User: What surface of the target does this nanobody cover?

Reply: The target is a NIPSNAP domain-containing protein from a Deltaproteobacteria bacterium. The nanobody lies along one of its strands and the loop leading into it, reaching a neighbouring strand and a helix. Every structure and binding verdict here is computed rather than measured.

User: Here is the target: MIFIAFASFPQAHLKEAATAFLSLKTLPPSIQRRGPYFKIEEGSEIEIITFYEFSADYNDKAKKFLESRYKSFADVPNFSVRIEPRMDMQEALLKLQIKQQ

And the starting binder: QVQLQESGGGLVQPGGSLRLSCSASGSISSVKQSGWYRQALGKQRELVANIFGSGRTYYIDSVKGRFTISRDNAKNMVYLQMNSLKPEDTAVYFCNAVILRPGSSYSTIKYWGQGTQVTVSS

Computed backbone of the complex, before any changes:
């Protein structure tokens, strides 16, 4: 199981966002992070993608942890985040085979 | 879906006042933040004022004491009262809202209005 966090905020508020990031609690060992990965273009907001991997039985706990983690950004002007689940190829193949039954 | 519509822009003399309004319509769950941005000709869009879910406000230094952001949650309205207007305040003003996605305690969507022109003539 994987959650993808899509975050964005105005470039002018990078200092506020960085301060919030430095205040984050350490991720539990059950969640492996890849990134953050940044998209920075003139005249655009900063866009960030972060990947969080964990075992499927940790799904509800991982979701609650990540939601709490991103609350640290509540006072960053115009900050927004969307957290979306994705399955890996093995999980996707299993789901498609269930439909055949 | 949410749509934002600004109103109240126009032409004023230096020292004058304007009140901008931002109306939100559609399926509105929980507004986490609302703000006003402005873009002057040849410049990047900049934040002017923001109001957070707690009711706390933020202003850039150039407008402090002159501009006041407020909201009416019952009407889904956000306002910007602009007093002591200066030629440097001339810009297109955009309202913005960060709104909670249904069924989430954290995931949000950003919405922008189309903009309203404010012109402060010398």
């Amino acid at each position: 199981m994987i959650f993808i966090a899509f975050a964005s905020f105005p470039q002018a508020h990078l200092k506020e966002a960085a301060t919030a990031f430095l205040s984050l609690k350490t991720l539990p060992p059950s969640i492996q992070r890849r990134g953050p990965y940044f998209k920075i273009e003139e005249g655009s907001e900063i866009e960030i993608i972060t990947f969080y991997e964990f075992s499927a039985d940790y799904n509800d706990k991982a979701k609650k942890f990540l939601e709490s983690r991103y609350k640290s950004f509540a006072d960053v002007p115009n900050f927004s985040v969307r957290i979306e689940p994705r399955m890996d190829m093995q999980e996707a193949l299993l789901k498609l085979q269930i439909k055949q039954q | 879906q949410v749509q934002l519509q600004e109103s109240g822009g126009g032409l004023v003399q230096p020292g004058g006042s304007l009140r901008l309004s931002c109306s939100a319509s559609g399926s509105i769950s929980s507004v986490k933040q609302s703000g006003w941005y402005r873009q002057a000709l040849g410049k990047q869009r900049e934040l002017v004022a923001n109001i957070f879910g707690s009711g706390r406000t933020y202003y850039i230094d150039s407008v402090k004491g002159r501009f006041t952001i407020s909201r009416d949650n019952a009407k889904n309205m956000v306002y910007l009262q602009m007093n002591s207007l200066k030629p440097e305040d001339t810009a297109v003003y955009f309202c913005n809202a960060v709104i909670l996605r249904p069924g989430s305690s954290y995931s949000t969507i950003k919405y922008w209005g189309q903009g309203t022109q404010v012109t402060v003539s010398s």

Numbering runs sequentially along each chain, not by an antibody scheme. The first round changes binder threonine 108 to alanine, in the CDR3 loop. Thr108 hydrogen-bonds to target Ser80 and Val81 through both its backbone and its side chain. Does the variant hold on more tightly?

Reply: Seemingly not; its predicted grip loosens, and no reliable pose emerges. Alanine could keep the backbone bonds, so the missing hydroxyl or branched shape probably matters. The starting binder remains the working design.

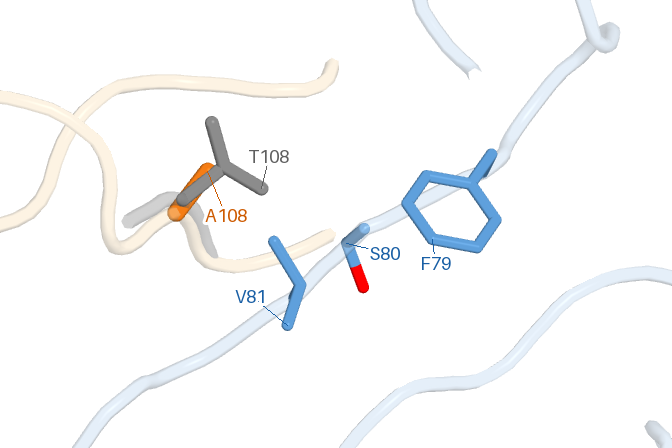
Binder threonine 108 to alanine, with the old side chain gray, the new one orange, and target Phe79, Ser80 and Val81 blue. Here and below, any dashes link polar atoms that lie close in one sampled model; the text goes by what most predictions agree on, which may be fewer bonds.

User: Next door, binder Ser107 rests against target Arg82 and hydrogen-bonds to the Ile83 backbone. Does changing serine 107 to valine make binding tighter or looser?

Reply: Looser, by prediction, so serine stays. The complex is too uncertain to read contacts from, but valine has no hydroxyl and may crowd the target strand.

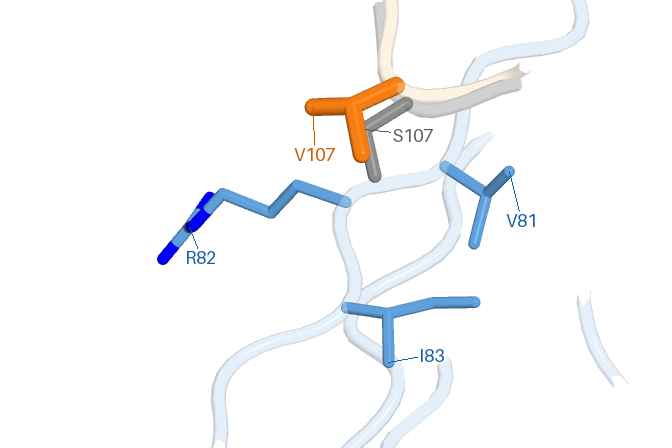
Binder serine 107 to valine, beside target Val81, Arg82 and Ile83.

User: This round pairs asparagine 50 to tyrosine, in CDR2, with asparagine 96 to isoleucine, in CDR3. Asn50 only grazes target Pro77, while Asn96 hydrogen-bonds to target Asn78. Would the variant bind less well?

Reply: No, it is predicted to bind about as well, and neither substitution is kept. Tyr50 lies against target Pro77 and bonds to the Asn78 backbone. Ile96 touches Asn78 without a hydrogen bond, and binder Val98 loses contact with that residue. Gains and losses may cancel, though their separate effects are unknown.

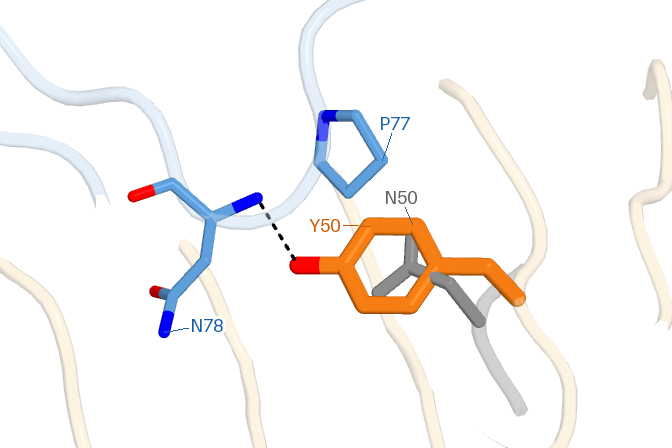
Binder asparagine 50 to tyrosine, beside target Pro77 and Asn78.

User: Val98, in CDR3, sits against target Asn78 and Ser80. Does changing valine 98 to glutamine tighten the hold?

Reply: Apparently not; the modelled hold weakens, with no trustworthy placement of the binder. A long, flexible polar side chain may fit here less well than a compact hydrophobic one. The substitution is dropped.

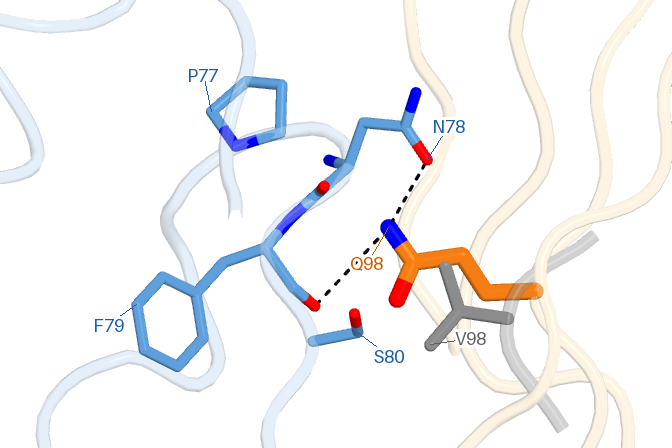
Binder valine 98 to glutamine, with target Pro77 through Ser80.

User: Tyr106, also in CDR3, lies against Glu67, Tyr70 and Lys71 around the target's helix, and hydrogen-bonds to the Tyr70 backbone. Is binding tighter or looser after changing tyrosine 106 to phenylalanine?

Reply: Tighter, the prediction says, and Phe106 enters the working design. The ring still meets target Glu67 and Tyr70, but trades Lys71 for Val81 and Ile83, while binder Ser105 loses its bond to Glu67. Without a hydroxyl to satisfy, the ring probably settles more easily into the hydrophobic patch between helix and strand.

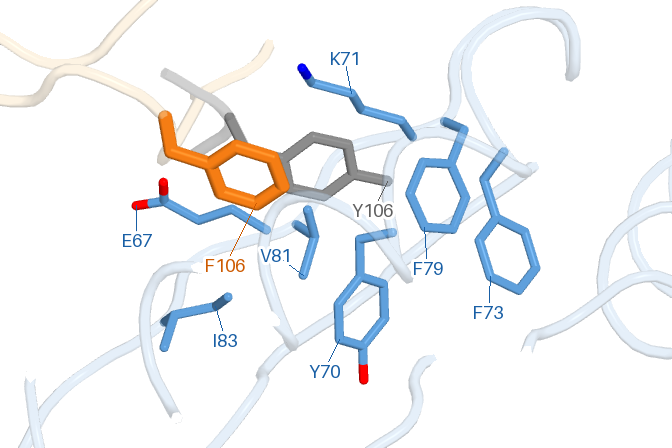
Binder tyrosine 106 to phenylalanine, among target residues including Glu67, Tyr70, Val81 and Ile83.

User: Binder Ser107 still touches target Arg82 and bonds to the Ile83 backbone. Would changing serine 107 to threonine weaken binding?

Reply: Yes, predicted binding is far weaker, with no dependable pose, so serine remains. Threonine keeps a hydroxyl but shares valine's branching, which suggests that bulk close to the backbone is a problem for both.

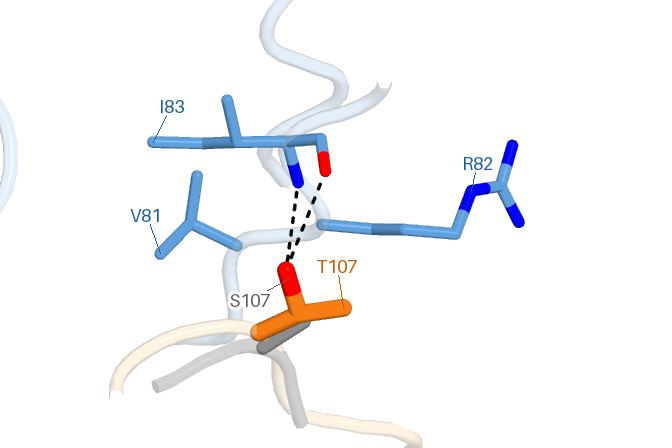
Binder serine 107 to threonine, beside target Val81, Arg82 and Ile83.

User: In CDR2, Phe52 leans on target Asp75 and Pro77. Does changing phenylalanine 52 to histidine give a firmer grip?

Reply: Seemingly yes, a far firmer one in the model, and His52 is carried forward. It merely brushes target Ala74, but binder Asn50 now touches and hydrogen-bonds to target Asn78, and binder Leu47 reaches target Pro10. Bonds from binder Gln33 to the target's Val76 backbone and from binder Lys110 to target Ser8 disappear. A smaller, more polar ring beside the acidic Asp75 may let the surrounding interface seat better.

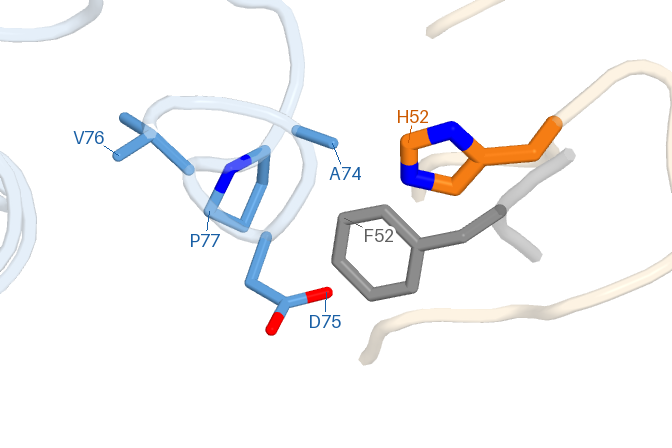
Binder phenylalanine 52 to histidine, with target Ala74 through Pro77.

User: Tyr58, also in CDR2, hydrogen-bonds to target His13 and rests on both His13 and Pro77. Does changing tyrosine 58 to leucine tighten or loosen binding?

Reply: It loosens predicted binding greatly, so tyrosine stays. Leucine loses His13 and scarcely reaches Pro77. Binder Gln33 shifts from target Asn78 and Phe79 to the backbone of Ala74 and Val76, binder Tyr37 loses its bond to target Glu45, and binder Leu47 picks up His13. The cost could lie in the lost ring contacts or in this wider rearrangement.

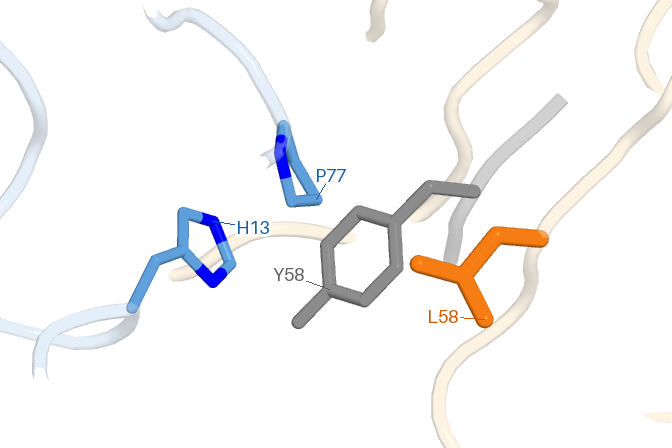
Binder tyrosine 58 to leucine, beside target His13 and Pro77.

User: Binder Val98 now touches only target Ser80. Would the design bind less well after changing valine 98 to isoleucine?

Reply: No, it is expected to bind better, and Ile98 is kept. It spans target Asn78 and Ser80, plausibly because the extra carbon fills a gap while preserving valine's branching. Among other shifts, binder Leu47 reaches target Asn78, binder Arg101 bonds to the target's Ile83 backbone, and binder Ser105 regains target Glu67, though binder Phe106 leaves target Tyr70.

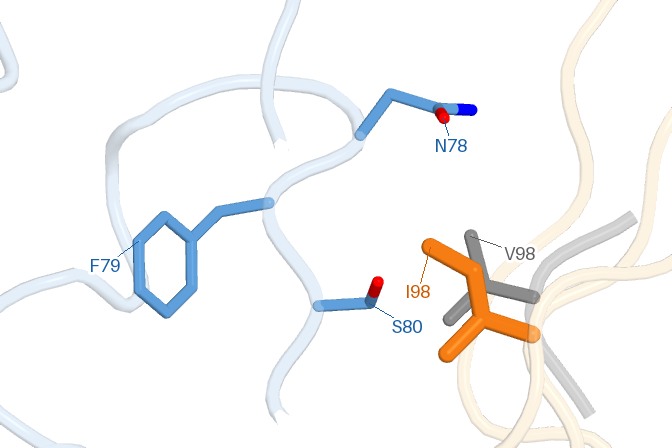
Binder valine 98 to isoleucine, beside target Asn78, Phe79 and Ser80.

User: Arg56, in CDR2, forms a salt bridge with target Asp75 and bonds to the Ala74 backbone. Does changing arginine 56 to lysine strengthen the hold?

Reply: Seemingly not; the computed grip stays similar, and the working design is unchanged. Lysine keeps the salt bridge but loses the backbone bond, while binder Gln44 gains a hydrogen bond to target Glu42. Either positive side chain appears adequate opposite Asp75.

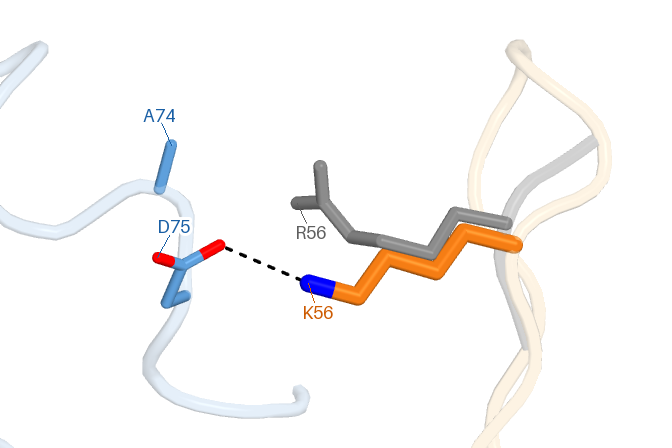
Binder arginine 56 to lysine, beside target Ala74 and Asp75.

User: In CDR1, Gln33 hydrogen-bonds to the backbone of target Asn78 and Phe79. Is binding tighter or looser with glutamine 33 to histidine?

Reply: Much looser, as predicted, and no convincing pose is found. A rigid ring probably cannot reach those backbone groups as glutamine's flexible amide does. Gln33 stays.

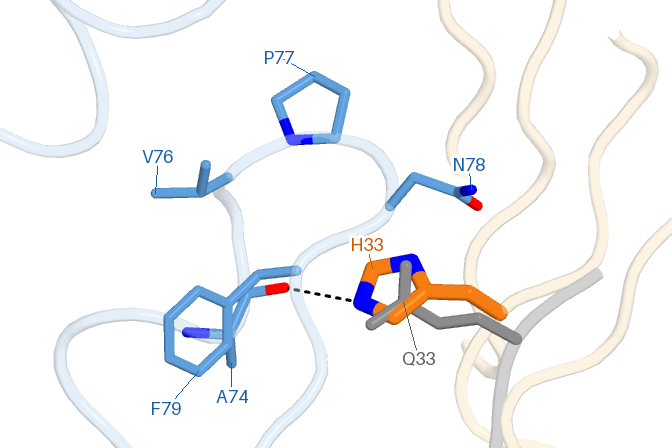
Binder glutamine 33 to histidine, with target Ala74 and Val76 through Phe79.

User: Binder Tyr58 still bonds to target His13 and lies against it and Pro77. Would changing tyrosine 58 to serine reduce binding?

Reply: No, modelled binding is about the same, though serine is not adopted. It too loses His13 and hardly meets Pro77, but binder Asn50 now touches Pro77, and binder His52 replaces Arg56 in bonding to the target's Ala74 backbone. The ring therefore seems dispensable, and leucine's penalty may reflect its shape or the rearrangement around it.

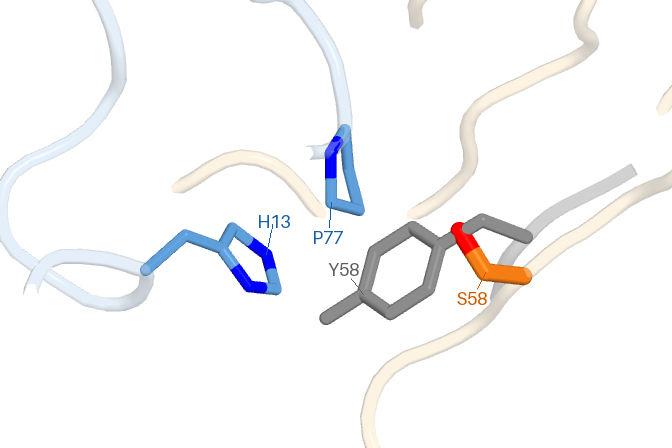
Binder tyrosine 58 to serine, beside target His13 and Pro77.

User: This round combines glycine 35 to arginine, in CDR1, with serine 107 to alanine. Gly35 just skims target Asn78, while Ser107 touches target Ile83 and bonds to its backbone. Does the variant grip more tightly?

Reply: Apparently not; its predicted grip loosens sharply, leaving no reliable pose, and both substitutions are dropped. Arginine may crowd Asn78, and alanine removes a bonding hydroxyl, but neither can be blamed alone.

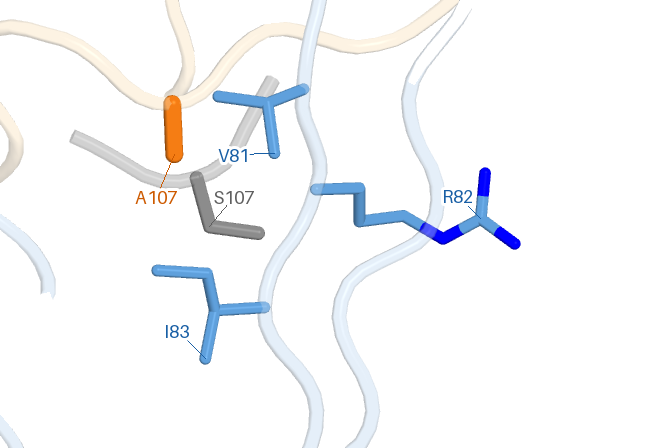
Binder serine 107 to alanine, beside target Val81, Arg82 and Ile83.

User: Now arginine 56 to lysine comes with arginine 101 to glutamate, in CDR3. Binder Arg56 engages target Ala74 and Asp75 as before. Arg101 bonds to the target's Ile83 backbone and forms a salt bridge with its Glu84, while pressing against its positively charged Arg82. Is binding tighter or looser?

Reply: Tighter in the prediction, and both join the working design. Lys56 keeps the Asp75 salt bridge, Glu101 touches only Arg82, and binder Gln44 again bonds to target Glu42. Since Lys56 alone makes little difference, Glu101 probably supplies the gain by relieving repulsion, although no salt bridge with Arg82 appears.

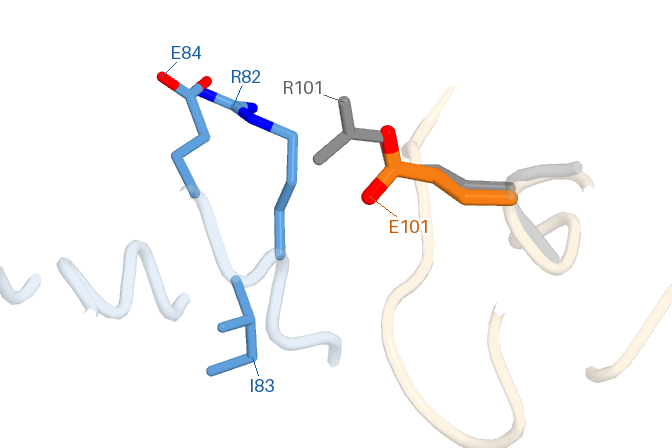
Binder arginine 101 to glutamate, beside target Arg82, Ile83 and Glu84.

User: Binder Asn50 touches and hydrogen-bonds to target Asn78. Would the design bind less well with asparagine 50 to threonine?

Reply: Yes, far less well by prediction, so asparagine stays. Threonine makes no lasting target contact, probably because it is too short to replace the amide. Binder Gln33 also loses its bond to the target's Phe79 backbone, and binder Leu47 leaves target Pro77. Tyrosine, tolerated here in an earlier pair, is long enough to reach the loop.

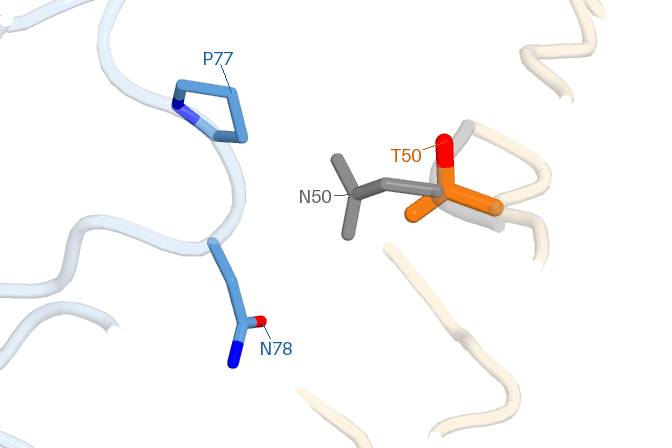
Binder asparagine 50 to threonine, beside target Pro77 and Asn78.

User: Binder Ile98 rests against target Asn78 and Ser80. Does changing isoleucine 98 to leucine tighten the hold?

Reply: Seemingly not; the computed hold is far weaker, and isoleucine remains. Leucine touches the same residues. Binder Phe106 and Thr108 gain contacts, while binder Gln33 loses its bond to target Phe79 and binder Gln44 leaves target Glu42. Moving the branch may shift the binder, but the contacts do not clearly explain so large a drop.

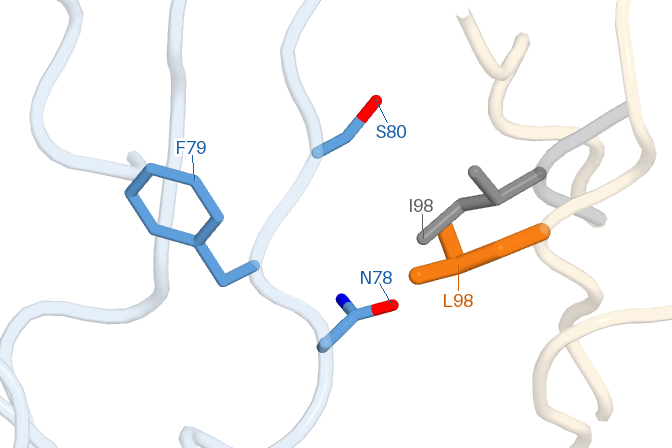
Binder isoleucine 98 to leucine, beside target Asn78, Phe79 and Ser80.

User: Which design comes out best overall?

Reply: The one carrying His52, Lys56, Ile98, Glu101 and Phe106. It is predicted to bind far better than the starting binder, with a confidently modelled interface.

Its sequence is: QVQLQESGGGLVQPGGSLRLSCSASGSISSVKQSGWYRQALGKQRELVANIHGSGKTYYIDSVKGRFTISRDNAKNMVYLQMNSLKPEDTAVYFCNAIILEPGSSFSTIKYWGQGTQVTVSS

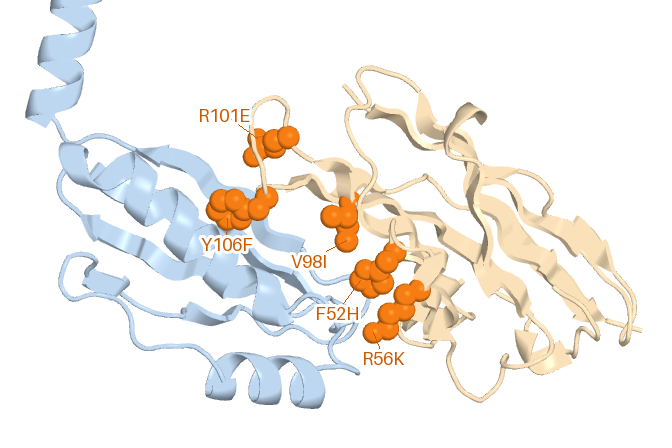
The whole final complex, with the target pale blue, the binder pale orange, and side chains that differ from the start as orange spheres.

User: What does this target want from a binder?

Reply: The predictions favor hydrogen-bonding partners around target Asn78, supplied by binder Gln33, Tyr37, Asn50, Asn96 and Lys110, with isoleucine at binder position 98 alongside. Along the target strand from Ser80 to Ile83, they favor the small hydroxyl side chains of binder Ser107 and Thr108, with Phe106 between strand and helix.

They also favor histidine over phenylalanine at binder position 52, and glutamate over arginine at 101, facing target Arg82. Binder Lys56 and Lys110 complement target Asp75 and Glu45, and arginine serves about as well at 56.

In the binder, the predictions argue against branching at 107, alanine at 108, histidine at 33, threonine at 50, leucine at 58, and glutamine or leucine at 98. Arginine at 35 with alanine at 107 is disfavored as a pair.